Side-chain preferences of a nanobody against a TetR family regulator

A helical surface that mixes hydrophobic and charged side chains poses a double problem: a binder must cover the nonpolar groups without leaving buried charges unpaired. Here that surface belongs to a TetR family transcriptional regulator from Actinomycetes, and the binder is a nanobody. All structures and effects on binding are computed, not measured.

Target sequence: MSAVGPSTKRYPKGEAKRQEILSAALTVLERDGEAGASMRVIAKEAGISLAGLMHYFPTRDVLLTEIQRDADAKVEELYGNSIAEIDPGELLAQAMLDKARKPGSGTVYLSLAAAAAVDPAHPAGVYLRDRYEKIRALIADYVRNRQADARVPAHVDPDFVATALIAAADGIQIQWMSDPSIDMGAHMRRVWERLLT

Starting nanobody: QVQLQESGGGLVQAGGSLRLSCAASGYTFRLRAMGWYRQAPGKEREFVAAIKSSGSTKYADSVKGRFTISRDNAKNTVYLQMNSLKPEDTAVYYCAAASFFSSTDFSYWGQGTQVTVSS

Folding the sequences together gives this model.
Amino acid sequence: MSAVGPSTKRYPKGEAKRQEILSAALTVLERDGEAGASMRVIAKEAGISLAGLMHYFPTRDVLLTEIQRDADAKVEELYGNSIAEIDPGELLAQAMLDKARKPGSGTVYLSLAAAAAVDPAHPAGVYLRDRYEKIRALIADYVRNRQADARVPAHVDPDFVATALIAAADGIQIQWMSDPSIDMGAHMRRVWERLLT
Amino acid sequence: QVQLQESGGGLVQAGGSLRLSCAASGYTFRLRAMGWYRQAPGKEREFVAAIKSSGSTKYADSVKGRFTISRDNAKNTVYLQMNSLKPEDTAVYYCAAASFFSSTDFSYWGQGTQVTVSS
Repeated sequence: MSAVGPSTKRYPKGEAKRQEILSAALTVLERDGEAGASMRVIAKEAGISLAGLMHYFPTRDVLLTEIQRDADAKVEELYGNSIAEIDPGELLAQAMLDKARKPGSGTVYLSLAAAAAVDPAHPAGVYLRDRYEKIRALIADYVRNRQADARVPAHVDPDFVATALIAAADGIQIQWMSDPSIDMGAHMRRVWERLLT
Repeated sequence: QVQLQESGGGLVQAGGSLRLSCAASGYTFRLRAMGWYRQAPGKEREFVAAIKSSGSTKYADSVKGRFTISRDNAKNTVYLQMNSLKPEDTAVYYCAAASFFSSTDFSYWGQGTQVTVSS
């Protein structure tokens, strides 16, 4: 199938260059890790000057924020509402395992989360807060639907479960980064099971 | 973790047909792009076919019109129907599942099933 429905639309020149820069940044992250992914190295990978890079992304923090935003947009494009039908514990476990196979770029989210936590003006701050709210809502709605079907006890607090599950995912991934022997999938599934009792 | 197991390989005469099956485990099967790759002796693994969660398909030029990839999300199974087989289709065929974050980045692989096409 070579015909792509409404996706014959074309990016303006500036958006096409923006996407090339984001792709170059991901290549550098995968190759050199986050420590090696300076603005100068990324500009070189993208075939532009540092000043040219800074025209699109004034700071590294802005660039990393846009990498995360673009990644989330691509997941939304790929899956749309289908994600809401999948068990959140299993989805998070599988997503974390998939990210672990690409450790150079898989840490961008946690790096942004930590930076935004200590700097209220960080460019990722509003984005990450809204992202957390959206993910919590998806998990809580899943739990409420399972309570309506009598598959999860009525005493379980869906908002607490959502917050706790996300906290566990973040915390387990942080520990895994220093100790890859940690079985992230097994821990995530066990946390999920315990939160629903 | 995603686990993949191929079946349906074997010996077939040129011009014949085979249907490969790949049983997948995991809750996320219906979200993942699935694919088939093959590796002939002394050659690098090459792309054969892929199917997205949407049902959209892509084929290598060498198999277009002869091979059909399909999926059954209720059975967590992906299929490769291979028609008009040629000796050059002889290879180990691998089932693959994509990363959750990409429909083209295949992260999970089966053990492979041998297909031998005799002339």

Numbering is sequential along each chain. Initially, binder Tyr27, Thr28, Leu31 and Arg32 in the CDR1 loop meet target Tyr79, Ile86, Glu90, Gln94 and Asp98, while CDR3 reaches from target Val75 to Arg101 and Lys102. Each trial changes the baseline, the best nanobody so far, and only improvements are carried forward.

Trial 1 puts valine in place of Arg30, phenylalanine in place of Ser53 and tryptophan in place of Phe100: predicted binding is down against the baseline. Binder Phe100 rests against target Val75, Tyr79 and Leu91. Tryptophan may be too bulky there, but no reliable pose emerges and the changes are not separated.

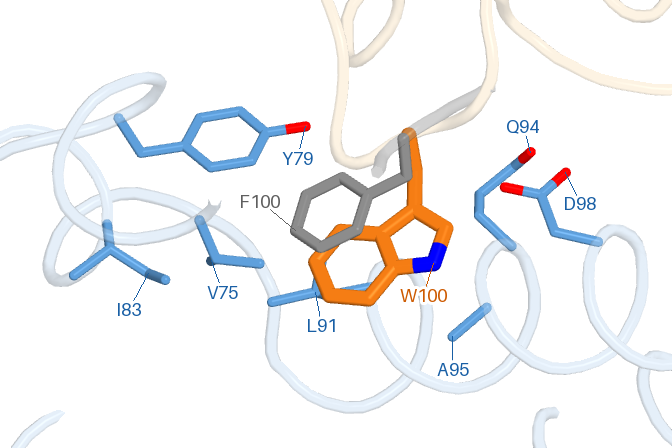
Tryptophan (orange) in place of Phe100 (gray), with target Val75, Tyr79 and Leu91 in blue. Throughout, dashed lines are the polar contacts of just the one model drawn; some don't hold up in repeat predictions, and the text doesn't count them.

In trial 2, given serine in place of Arg30, phenylalanine in place of Leu31 and tyrosine in place of Arg32, predicted binding drops. The variant cannot be placed confidently, but tyrosine lacks the charge for binder Arg32's salt bridge to target Asp98, one possible cost.

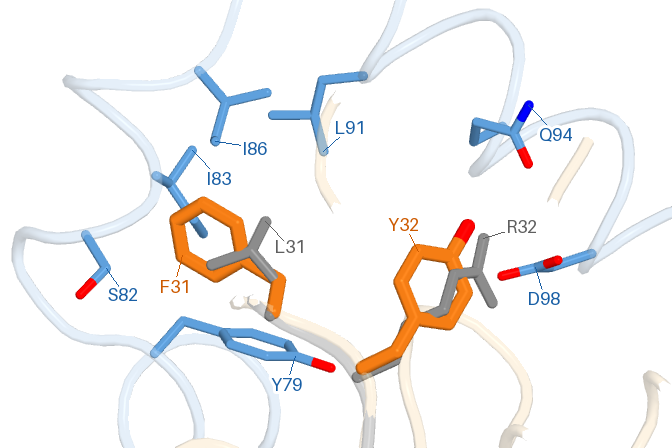
Phenylalanine and tyrosine in place of Leu31 and Arg32, overlaid on the earlier pose, with target Tyr79 and Asp98.

In trial 3, arginine in place of Lys52, aspartate in place of Lys58 and arginine in place of Ser99 seem inconsequential for computed binding. The nanobody sits differently: its residue 99, formerly grazing target Tyr79 and Asp98, lies against target Ala73 and Glu76, to no net advantage.

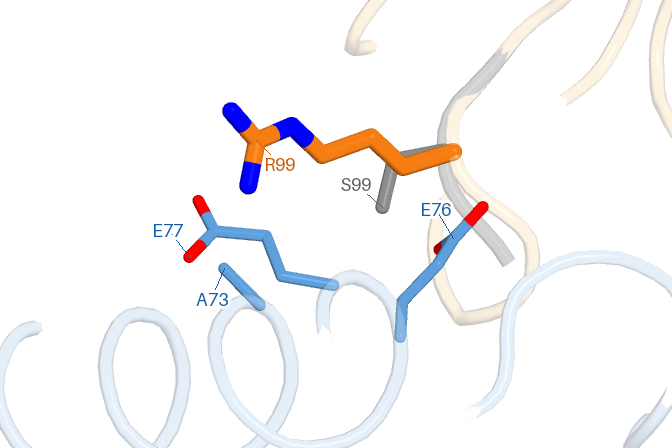
Arginine in place of Ser99, with target Ala73 and Glu76 and the old binder overlaid on the new pose.

With valine in place of Ser53, trial 4 is expected to bind worse than the baseline. This CDR2 serine only brushes target Leu78 and the variant's pose is uncertain, so the contacts do not explain the loss.

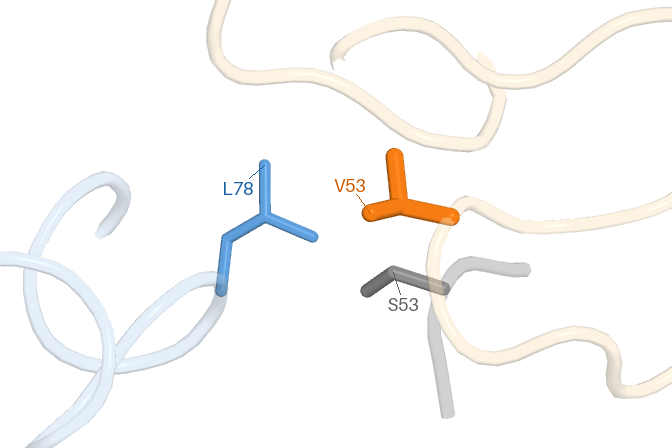
Valine in place of Ser53, with target Leu78.

Methionine in place of Phe101, in trial 5, undermines the modelled interaction. The baseline's ring nestles among target Val75, Ala95, Asp98 and Lys99. No dependable pose results, but a flexible chain plausibly fills this space less well than a flat ring.

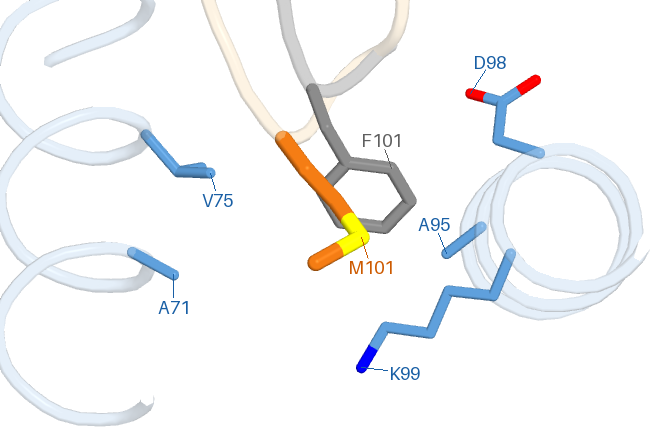
Methionine in place of Phe101, with target Val75, Ala95 and Lys99.

The trial 6 variant, with valine in place of Leu31, asparagine in place of Arg32 and tryptophan in place of Ser107, is predicted to bind far less strongly. Its placement is unresolved. Shortening binder Leu31, which lies against target Tyr79 and Ile86, may compound the loss of binder Arg32's charge.

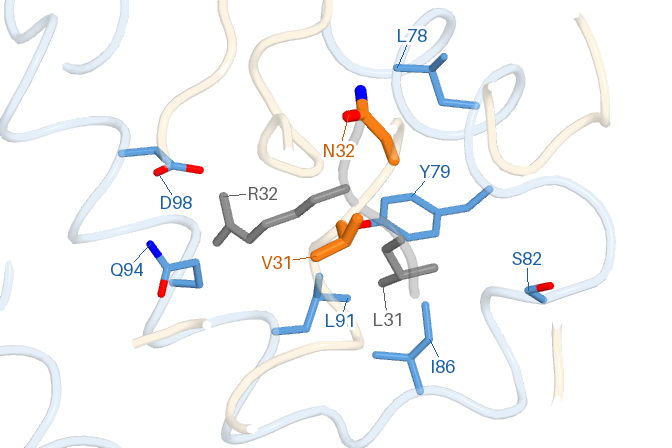
Valine and asparagine in place of Leu31 and Arg32, with target Tyr79, Ile86 and Asp98.

Trial 7 puts methionine in place of Arg30: predicted binding is flat. Arginine skims target Glu85 and Ile86, whereas methionine settles against the latter without benefit, suggesting a peripheral position.

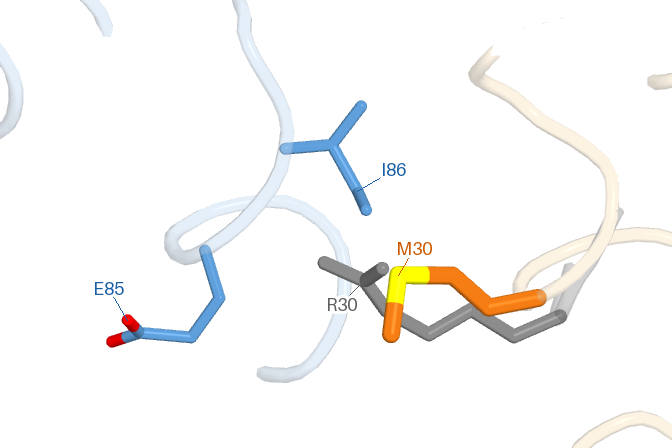
Methionine in place of Arg30, with target Glu85 and Ile86.

In trial 8, given valine in place of Leu31, tyrosine in place of Ser99 and leucine in place of Ser102, computed binding drops. Both serines make only glancing contacts in the baseline. Without a trustworthy pose, lost reach toward target Tyr79 cannot be distinguished from crowding in CDR3.

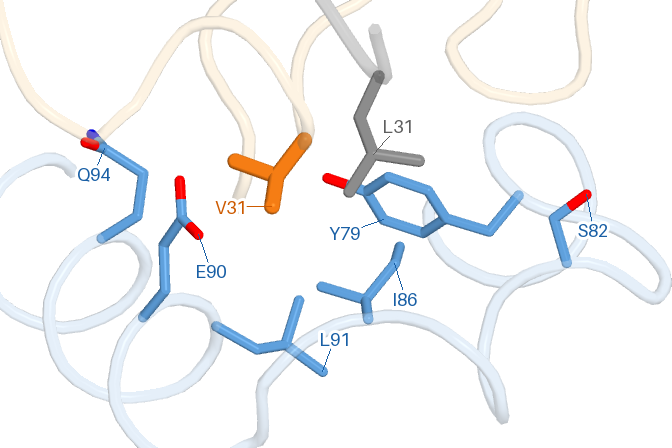
Valine in place of Leu31, with target Tyr79 and Ile86.

In trial 9, asparagine in place of Tyr108 appears unfavorable to predicted binding. The tyrosine hydrogen-bonds to target Asp98 and leans on both it and target Arg101. Asparagine probably offers too little surface, though its position is undetermined.

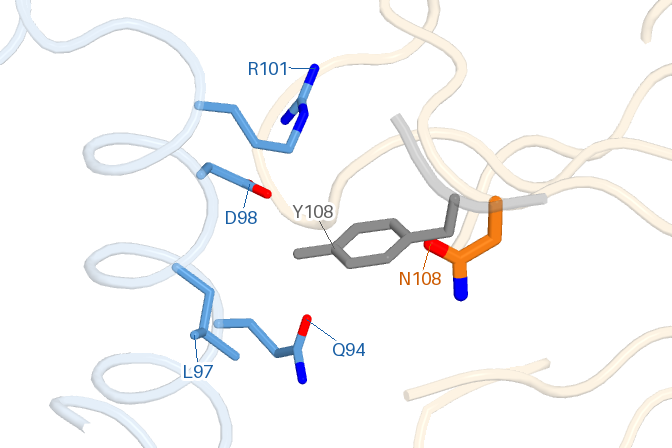
Asparagine in place of Tyr108, with target Asp98 and Arg101.

With phenylalanine in place of both Tyr27 and Tyr108, and threonine in place of Arg30, trial 10 is expected to bind better than the baseline. The pose shifts. Binder Phe108 loses the hydrogen bond to target Asp98 and lies against target Leu97 and Arg101. Binder Phe27 leaves target Glu90, which now hydrogen-bonds to binder Thr28, and binder Thr30 makes no steady contact. Credit cannot be divided, and all three changes are kept.

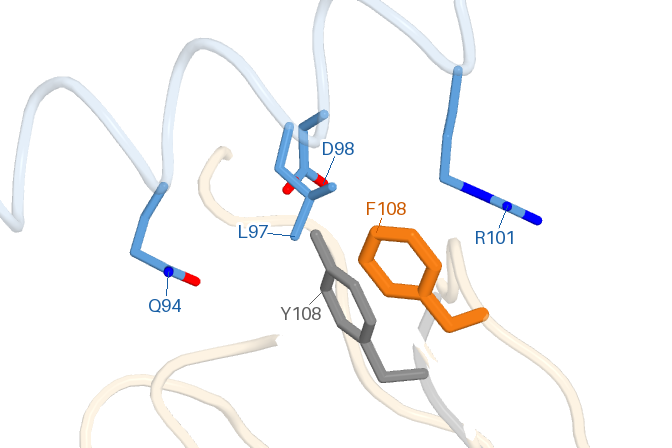
Phenylalanine in place of Tyr108, with target Leu97, Asp98 and Arg101.

Isoleucine in place of Phe108, in trial 11, severely undermines the modelled interaction. No convincing pose remains. Hydrophobicity alone seems insufficient beside target Leu97 and Arg101, perhaps because arginine pairs better with an aromatic face than with a branched chain.

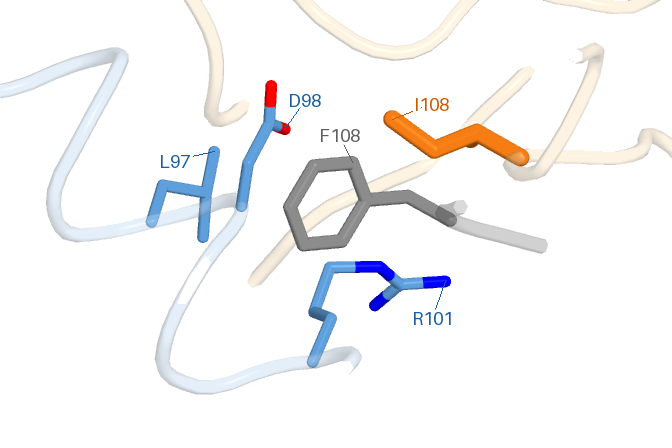
Isoleucine in place of Phe108, with target Leu97 and Arg101.

The trial 12 variant, with glycine in place of Ser107, is predicted to bind about as strongly as the baseline. The pose shifts and the serine's hydrogen bonds to target Asp98 and Arg101 disappear. They may contribute little, as is common where water competes.

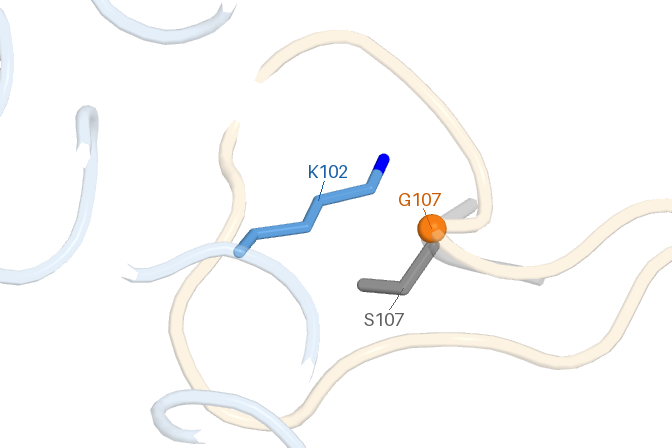
Glycine in place of Ser107, with target Lys102 and the old binder overlaid on the new pose.

Trial 13 puts asparagine in place of Thr28: predicted binding is down. In this baseline the threonine hydrogen-bonds to target Glu90 and Gln94. Asparagine is also polar but may have the wrong geometry, although no reliable pose confirms this.

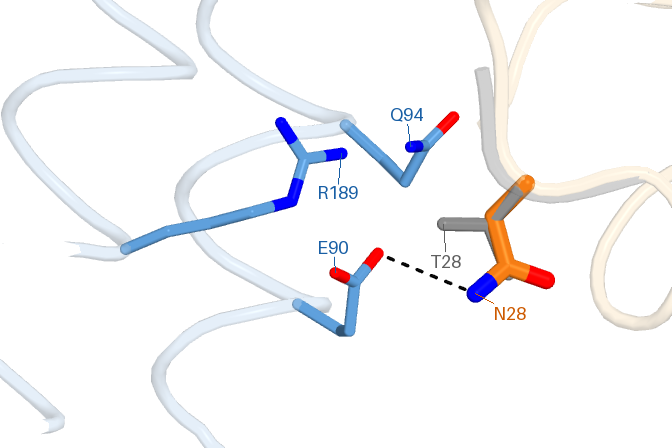
Asparagine in place of Thr28, with target Glu90, Gln94 and Arg189.

In trial 14, given isoleucine in place of Ser107, computed binding rises. The backbone hydrogen bond to target Arg101 persists, while the side chain trades its bond to target Asp98 for packing against target Asp98, Arg101 and Lys102. Covering the carbon portions of these charged residues apparently outweighs some packing lost elsewhere. The change joins the baseline.

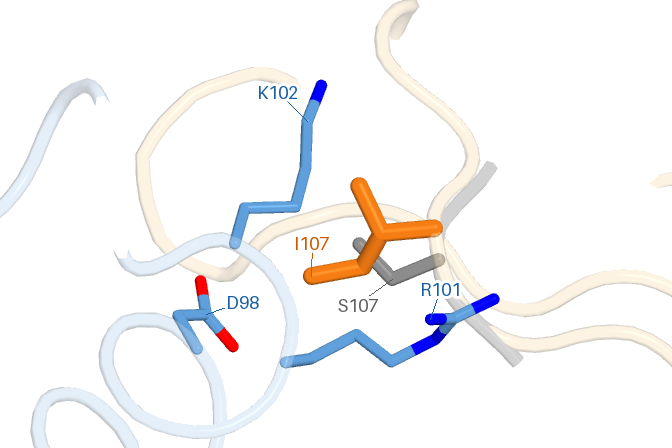
Isoleucine in place of Ser107, with target Asp98, Arg101 and Lys102.

In trial 15, tyrosine in place of both Phe27 and Phe108, with leucine in place of Phe100, seems favorable to predicted binding. The leucine keeps the backbone hydrogen bonds to target Tyr79 and Asp98, while its packing moves from target Tyr79 and Leu91 toward Ala95 and Asp98. The restored tyrosines regain their original contacts, and binder Thr28 loses its hydrogen bonds. All three changes are kept, with none individually credited.

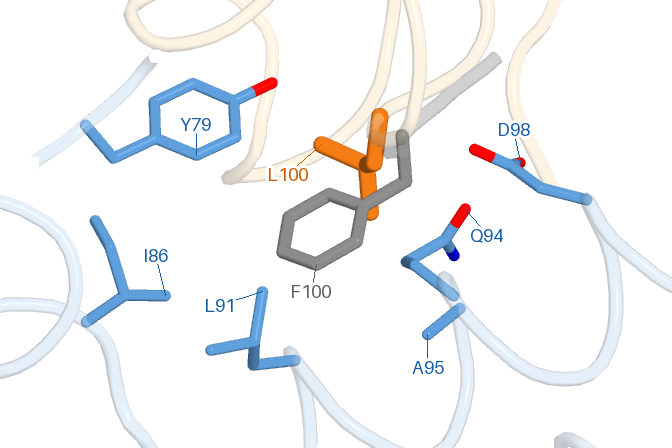
Leucine in place of Phe100, with target Tyr79, Gln94, Ala95 and Asp98.

With aspartate in place of Tyr108, trial 16 is expected to bind far worse than the baseline. Aspartate forms a salt bridge with target Arg101, but the ring's contacts vanish, and in the shifted pose binder Leu31 and Leu100 lose contacts with target Tyr79. Repulsion from target Asp98 may contribute.

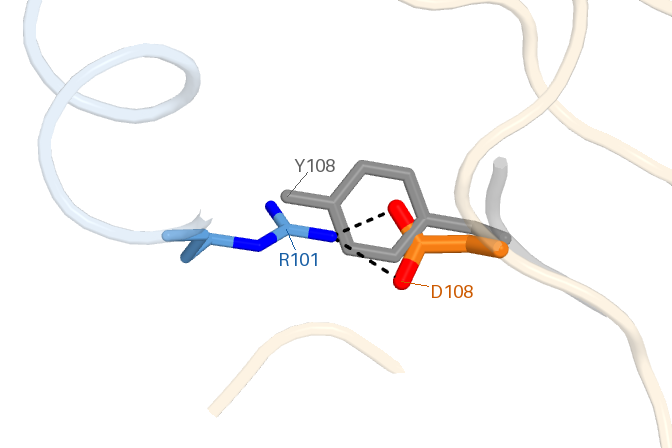
Aspartate in place of Tyr108, with target Arg101 and the old binder overlaid on the new pose.

Histidine in place of Leu100, in trial 17, greatly undermines the modelled interaction. The leucine fits against target Gln94, Ala95 and Asp98. The variant has no well-defined pose, but burying a polar ring there is plausibly costly.

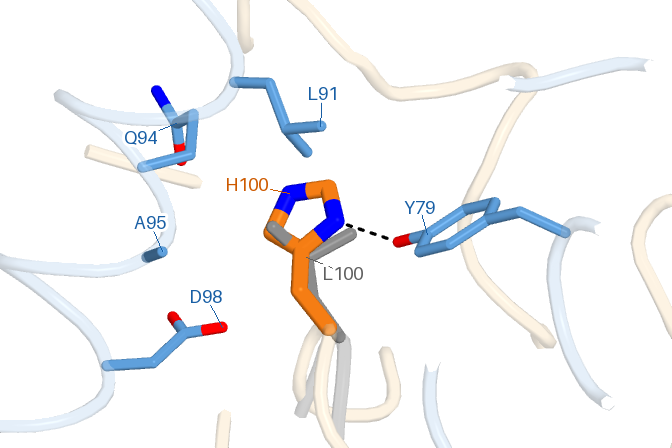
Histidine in place of Leu100, with target Tyr79, Gln94 and Ala95.

The trial 18 variant, with tryptophan in place of Ile107, is predicted to bind less strongly. Close packing against target Asp98 and Arg101 gives way to faint contact with that arginine and the target's N-terminal segment. The pose shifts and contacts with target Tyr79 are lost, suggesting that the ring is too large.

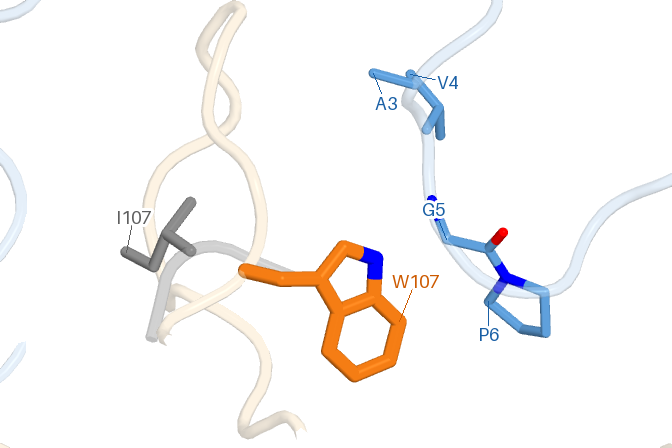
Tryptophan in place of Ile107, with target Ala3 through Pro6 and the old binder overlaid on the new pose.

The best design overall comes from trial 15, with threonine in place of Arg30, leucine in place of Phe100 and isoleucine in place of Ser107. It is predicted to bind far better than the start, and its interface is modelled with moderate confidence.

Final nanobody: QVQLQESGGGLVQAGGSLRLSCAASGYTFTLRAMGWYRQAPGKEREFVAAIKSSGSTKYADSVKGRFTISRDNAKNTVYLQMNSLKPEDTAVYYCAAASLFSSTDFIYWGQGTQVTVSS

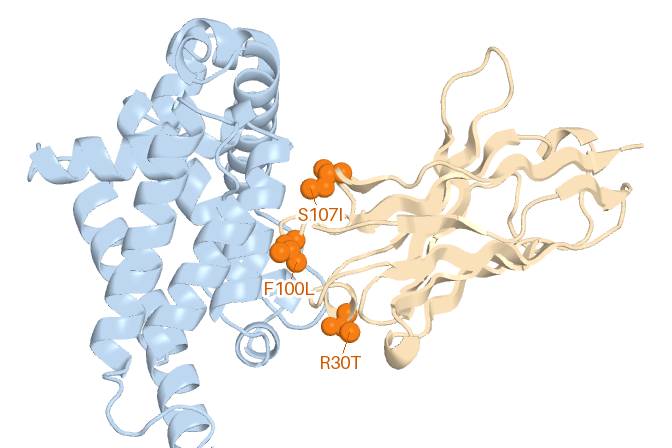
The final complex, with the target pale blue, the binder pale orange and side chains that differ from the start as orange spheres.

The predictions favor an interface carried largely by CDR3, around target Tyr79 and the stretch from Gln94 to Lys102. On the binder, they favor a nonpolar side chain such as leucine at 100, phenylalanine at 101, a medium-sized hydrophobe such as isoleucine at 107, and an aromatic ring at 108. Binder Leu31 covers target Tyr79 and Ile86, while binder Arg32 and Asp105 pair with target Asp98 and Lys102, respectively, though none of the three is tested alone. Binder Thr28 and Ser53 each outperform their single replacement, and position 30 appears tolerant.

The predictions disfavor histidine at binder position 100, tryptophan at 107, and loss of the ring at 101 or 108, even when aspartate at 108 offers a salt bridge in exchange. Despite its charges, this surface appears to reward well-fitted packing above added polar contacts.